Mutating a minibinder against a bacterial YbaK domain protein

The target is a bacterial YbaK/aminoacyl-tRNA synthetase-associated domain-containing protein.

Target sequence: MTENPYNHAKMSTESEAVESRVISFLDSTGVPFEIVEIDPDFADTAAFCEKYGFPLENSANTIIVASKKKPKTYVAAVVRATRRIDVNHTVKRLMNAGRISFARAEETAELTGMMIGGVTVLALPSQLPIYVDPGLMDLDYIILGGGSRSIKIKVSPEIFGVIPGTMLVDGLTGD

Starting binder sequence: QSPESFIKTIKLMIKNFKQVMEQMIKNGVSFEELMKQKEPWGKLFIRVLRKFKKFLEEEAKKQ

Every structure here, and every verdict on whether a mutation helps binding, is computed rather than measured.

The first mutant is M35A+K43M+V48T. In the starting binder, our running best for now, K43 forms a salt bridge with target D138, V48 rests against target E158, and M35 has no stable contact. Placed in the running best, these mutations shift predicted binding sharply downward. M43 settles against target P134, M137 and L168, while A35 and T48 hold no contact. Losing the charge pair may contribute, though no single mutation can be blamed.

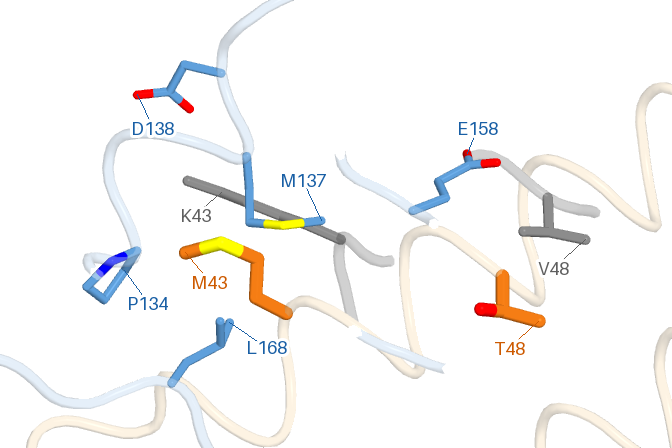
K43M and V48T near target P134, M137, D138, E158 and L168, with old side chains gray, new ones orange and target residues blue. The close-ups each come from a single predicted structure, whose polar contacts are dashed; only those that persist from model to model count as bonds in the text.

K8P+M24L changes the binder's first helix, where K8 touches target T29 and M24 touches target M167. In the model, the pair appears to leave the binder far worse at binding. L24 still reaches M167, but P8 loses T29, and nearby binder residues Q1, T9 and L12 shed contacts. Proline lacks the backbone hydrogen a helix relies on, so it probably disturbs this stretch.

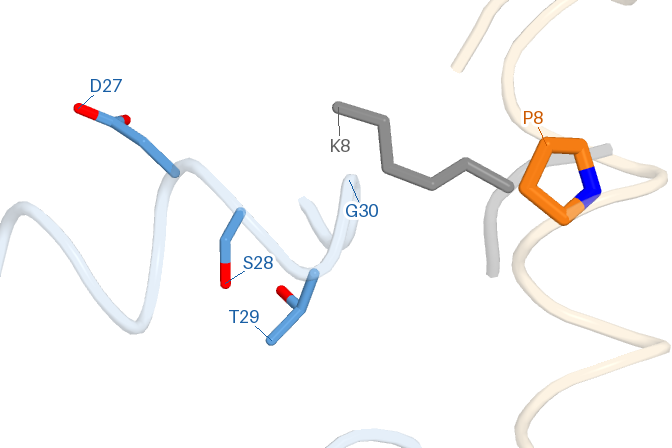
K8P beside target D27, S28, T29 and G30.

Next comes S5W+P40A+R47F. Binder S5 grazes target G30, and P40 sits against target P134 and L168. Binder R47 hydrogen-bonds to the backbone of target M137 and L139 while lying along P157 and E158. This variant is predicted to bind much less tightly than the running best. W5 engages target G30 and P32, but A40 loses P134. F47 keeps arginine's packing without its hydrogen bonds, a plausible part of the cost.

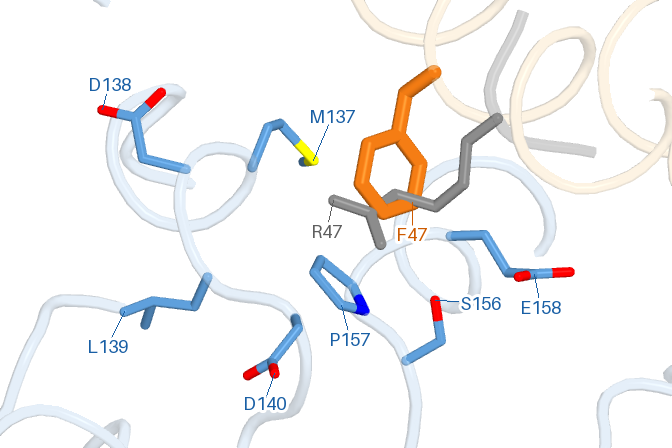
R47F among target M137, L139, P157 and E158.

M24Y+R47Y puts tyrosines in place of the methionine touching target M167 and the arginine bonded to the target backbone. Should the binder carry both, its affinity is expected to fall steeply. The model cannot place this mutant reliably, so there are no new contacts to explain the result.

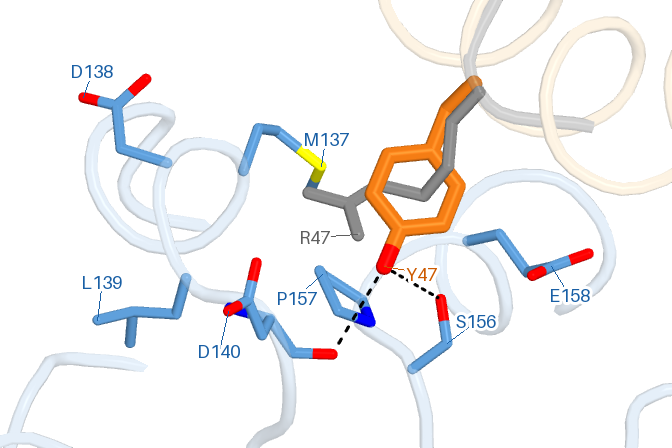
R47Y with target M137, L139, P157 and E158.

In K8R+I10L+V48T, the outgoing K8 touches target T29, V48 touches target E158, and I10 has no lasting partner. Added to the running best, the trio shifts predicted binding favorably and is carried forward. R8 hydrogen-bonds to the backbone of target S28, T48 hydrogen-bonds to E158, and binder M13 now reaches E158 too. These polar links may explain the gain, although V48T also appeared in the first mutant, where it made no such bond.

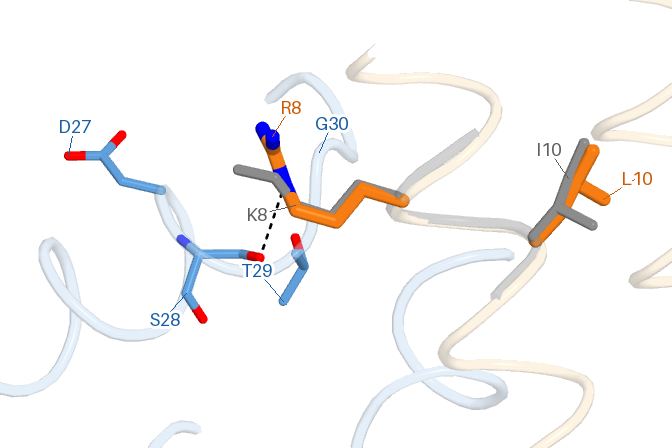
K8R and I10L, shown with target D27, S28, T29 and G30.

N16Q+P40R+K51F spans both helices. Binder N16 bonds to the backbone of target G161 and V162, P40 touches target L168, and K51 bonds to target S156 and pairs with E158. The modelled binder comes out much worse at binding. Q16 bonds to target I163 instead, R40 pairs with target D170, and F51 merely leans on E158. The new links apparently cannot replace the polar ones lost at binder positions 16 and 51.

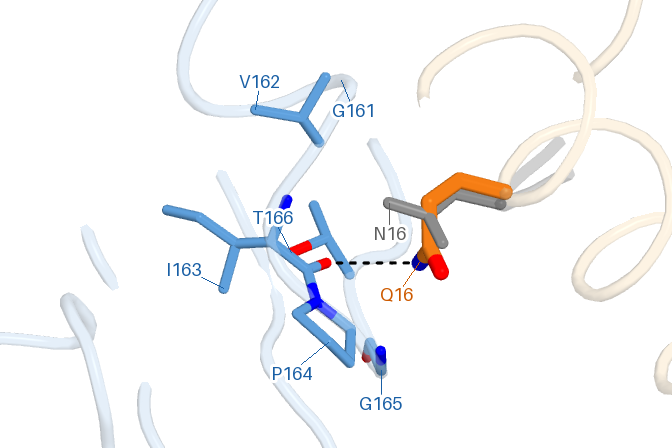
N16Q along target G161, V162, I163 and P164.

L12K+Q37A replaces a leucine lying against target T29 and V162 and a glutamine bonded to the backbone of target L168. Predicted binding is far weaker than for the running best. The binder adopts a different pose, with K12 just brushing target T13 and A37 out of contact. A charge at a nonpolar contact, the missing hydrogen bond, or both could have dislodged it.

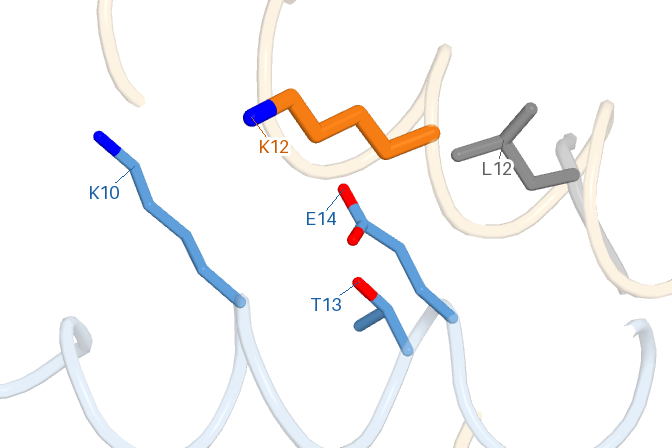
L12K near target K10, T13 and E14, with the old binder laid onto the new pose.

For Q1R+R8I+K43Y, the existing Q1 touches target P32, R8 bonds to target S28, and K43 touches target M137 and pairs with D138. With these mutations, affinity is expected to fall. R1 gains a bond to the backbone of target G30 and a salt bridge to E158, I8 meets target T29, and Y43 keeps only M137. The lost links to S28 and D138 may outweigh those gains.

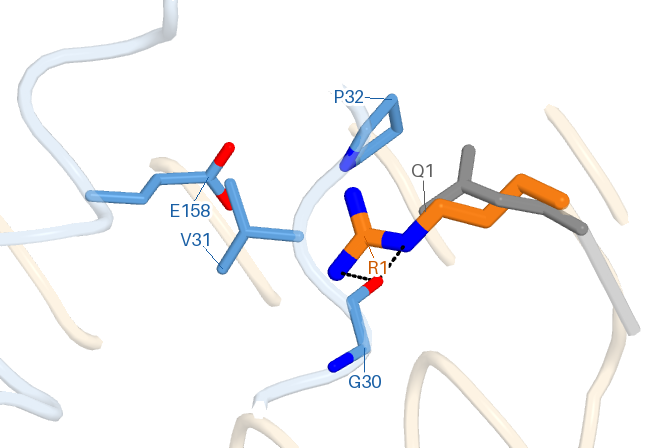
Q1R with target G30, V31, P32 and E158.

L12V+R47L alters the leucine against target T29 and V162 and the arginine bonded to target M137 and L139. In the running best, they shift computed binding strongly for the worse, and no dependable pose emerges. Leucine's side chain cannot hydrogen-bond, so the result fits a need for arginine here, though the shorter valine may also hurt.

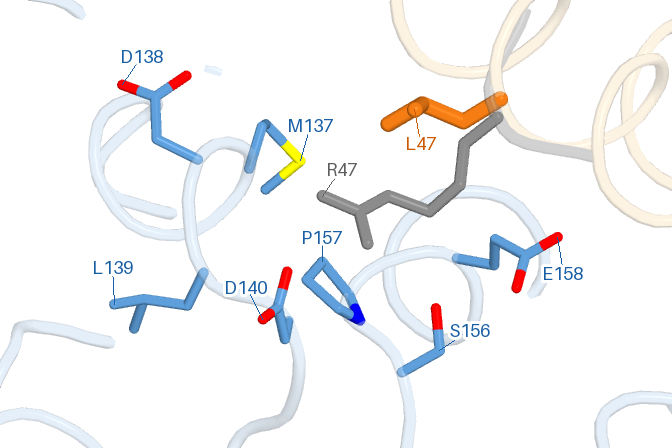
R47L laid onto the earlier design's pose, near target M137, L139, P157 and E158.

M13V+N16L+K51L works around one target patch: binder M13 touches E158 and G161, binder N16 bonds to G161 and V162, and binder K51 engages S156 and E158. In the model, the binder appears far poorer at binding, and its placement is uncertain. With only hydrocarbon side chains at these positions, the patch's polar groups may lack partners.

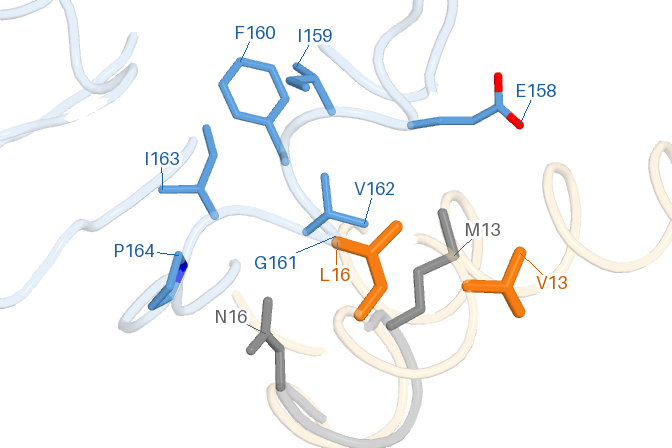
N16L and M13V laid onto the earlier design's pose, near target E158, G161 and V162.

Q1A+R8L+M13A swaps residues that meet target P32, the S28 backbone, and E158 and G161, respectively. The variant is predicted to bind much more loosely than the running best. A1 loses contact, L8 touches target T29 without the hydrogen bond, and A13 only skims target G161 and V162. Alanine is probably too small to fill methionine's space.

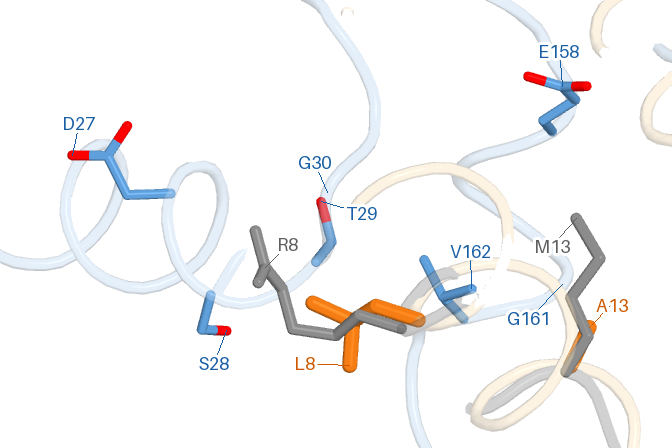
R8L and M13A with target S28, T29, E158, G161 and V162.

L12A+V20I+L44Q changes nonpolar contacts: L12 with target T29 and V162, V20 with target M167, and L44 with target M137. If the binder carries these, its predicted affinity drops heavily. I20 and Q44 reach additional target residues, but the pose slides, A12 loses T29, and binder R8 and T9 lose their bonds to the target backbone. Leucine's bulk at position 12 may help keep the first helix seated.

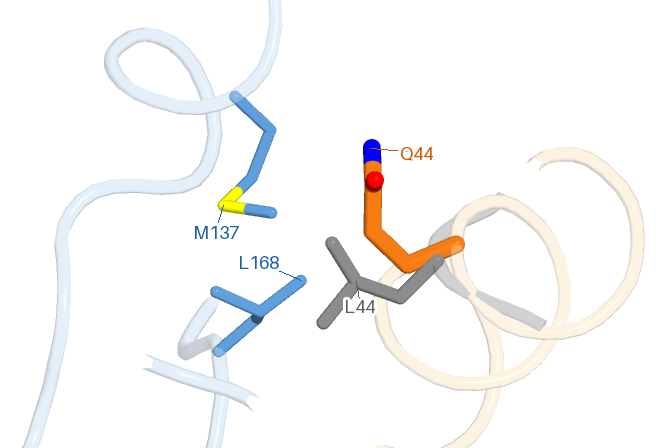
L44Q near target M137 and L168, with the old binder laid onto the new pose.

In N16I+E33L+K43H, the old N16 bonds to target G161 and V162, while E33 and K43 form salt bridges with target R93 and D138. Introducing the set moves predicted binding far in the unfavorable direction. The model finds no trustworthy arrangement, perhaps because so much polar pairing disappears at once.

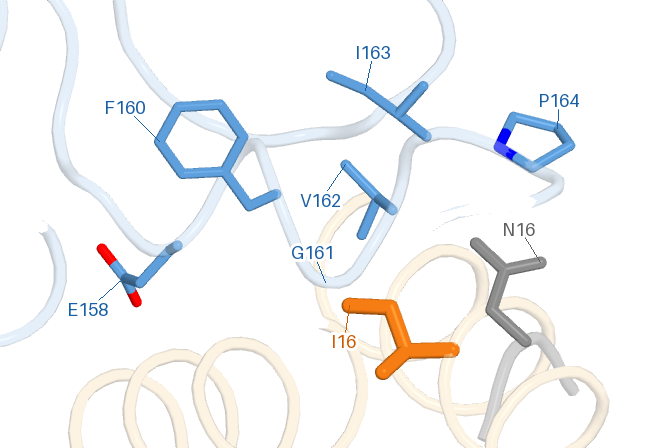
N16I laid onto the earlier design's pose, beside target G161, V162 and I163.

V20Q+P40Y replaces a valine touching target M167 and a proline touching target L168. In the model, this leaves the binder better at binding, and the mutant becomes the running best. Q20 contacts target T166 and M167. Y40 spreads across target P134, M137 and L168 and hydrogen-bonds to D170. A ring with a polar tip seems suited to this greasy patch with an acidic edge, and removing proline may steady the helix, though Q20 could share the credit.

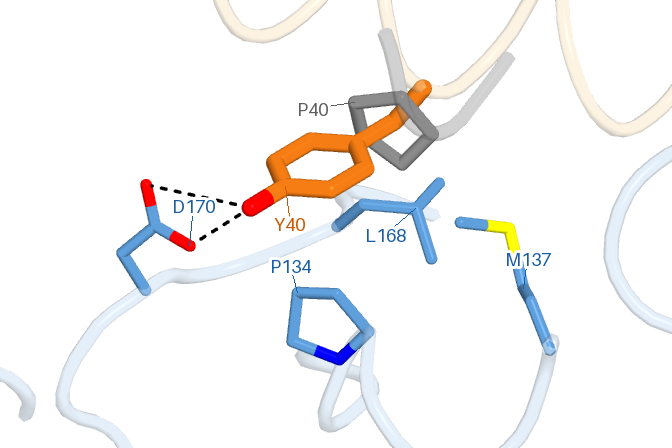
P40Y with target P134, M137, L168 and D170.

In Q19E+V29H+W41Y, only the outgoing W41 has steady contacts, with target G161 and L168. The variant is predicted to bind more tightly than the running best, and takes its place. Y41 keeps those contacts and adds a hydrogen bond to the backbone of target T166. H29 reaches target M167 from the binder's loop, while E19 stays unengaged. A fuller grip on this target strand is the likely benefit.

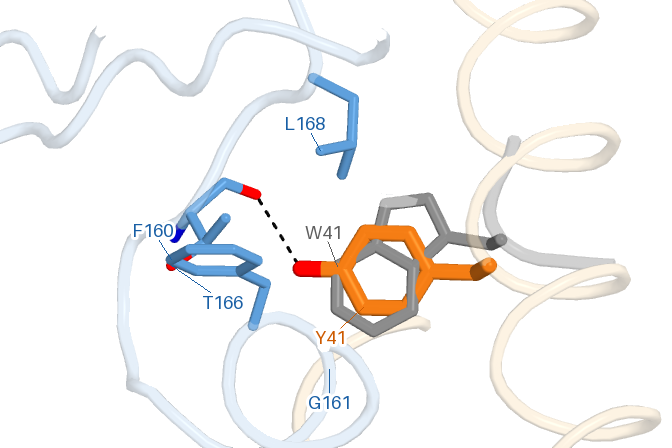
W41Y among target F160, G161, T166 and L168.

R8Y+M13K+N16Y returns to the first helix. R8 now only brushes target D27 through G30, M13 touches target E158 and G161, and N16 bonds to the backbone of target G161, V162 and I163. Should the binder carry these mutations, a large fall in affinity is predicted. Y8 bonds to target S28 and K13 pairs with E158, but Y16 rests on target V162 and P164 without asparagine's hydrogen bonds, which may be the greater loss.

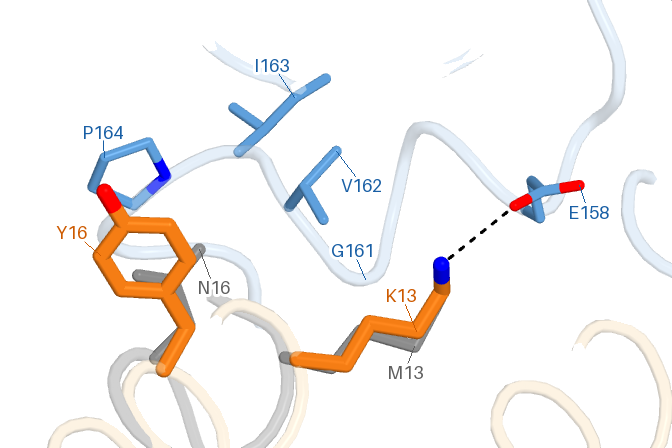
N16Y and M13K near target E158, G161, V162, I163 and P164.

The best design overall combines K8R+I10L+V48T, V20Q+P40Y and Q19E+V29H+W41Y. It is predicted to bind far better than the start, with a confidently modelled interface.

Final binder sequence: QSPESFIRTLKLMIKNFKEQMEQMIKNGHSFEELMKQKEYYGKLFIRTLRKFKKFLEEEAKKQ

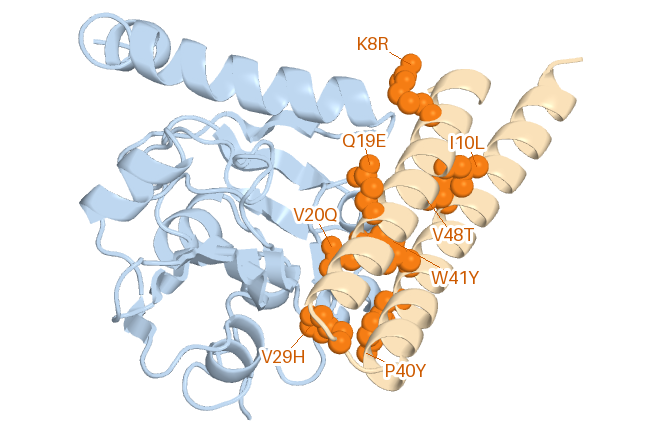
The final complex, with the target pale blue, the binder pale orange and side chains that differ from the start as orange spheres.

What does this target want? Mutations always came in groups, so preferences at single positions are inferences. The predictions favor side chains that hydrogen-bond to exposed target backbone: binder N16 to target G161 through I163, binder R47 to target M137, L139 and D140, and binder T9, Q37 and Y41 to target T29, L168 and T166, respectively.

They also favor substantial nonpolar side chains at binder positions 12, 13 and 44, tyrosine at 40 over the patch around target L168, and binder Q20, M24 and H29 along target T166 and M167. Complementary charges complete the interface, with binder K51 and R47 facing target E158, binder E33 facing target R93, and binder K36 facing target D170. Binder R8 and T48 arrived with a gain but hold no steady contact in the final model.

The predictions disfavor proline at binder position 8, smaller or charged residues at 12 and 13, and nonpolar replacements for K51. Every mutant that replaced binder N16, K43 or R47 also fared worse, although K43's salt bridge is absent from the final model. New contacts generally did not pay for giving up the binder's central hydrogen bonds to the target backbone.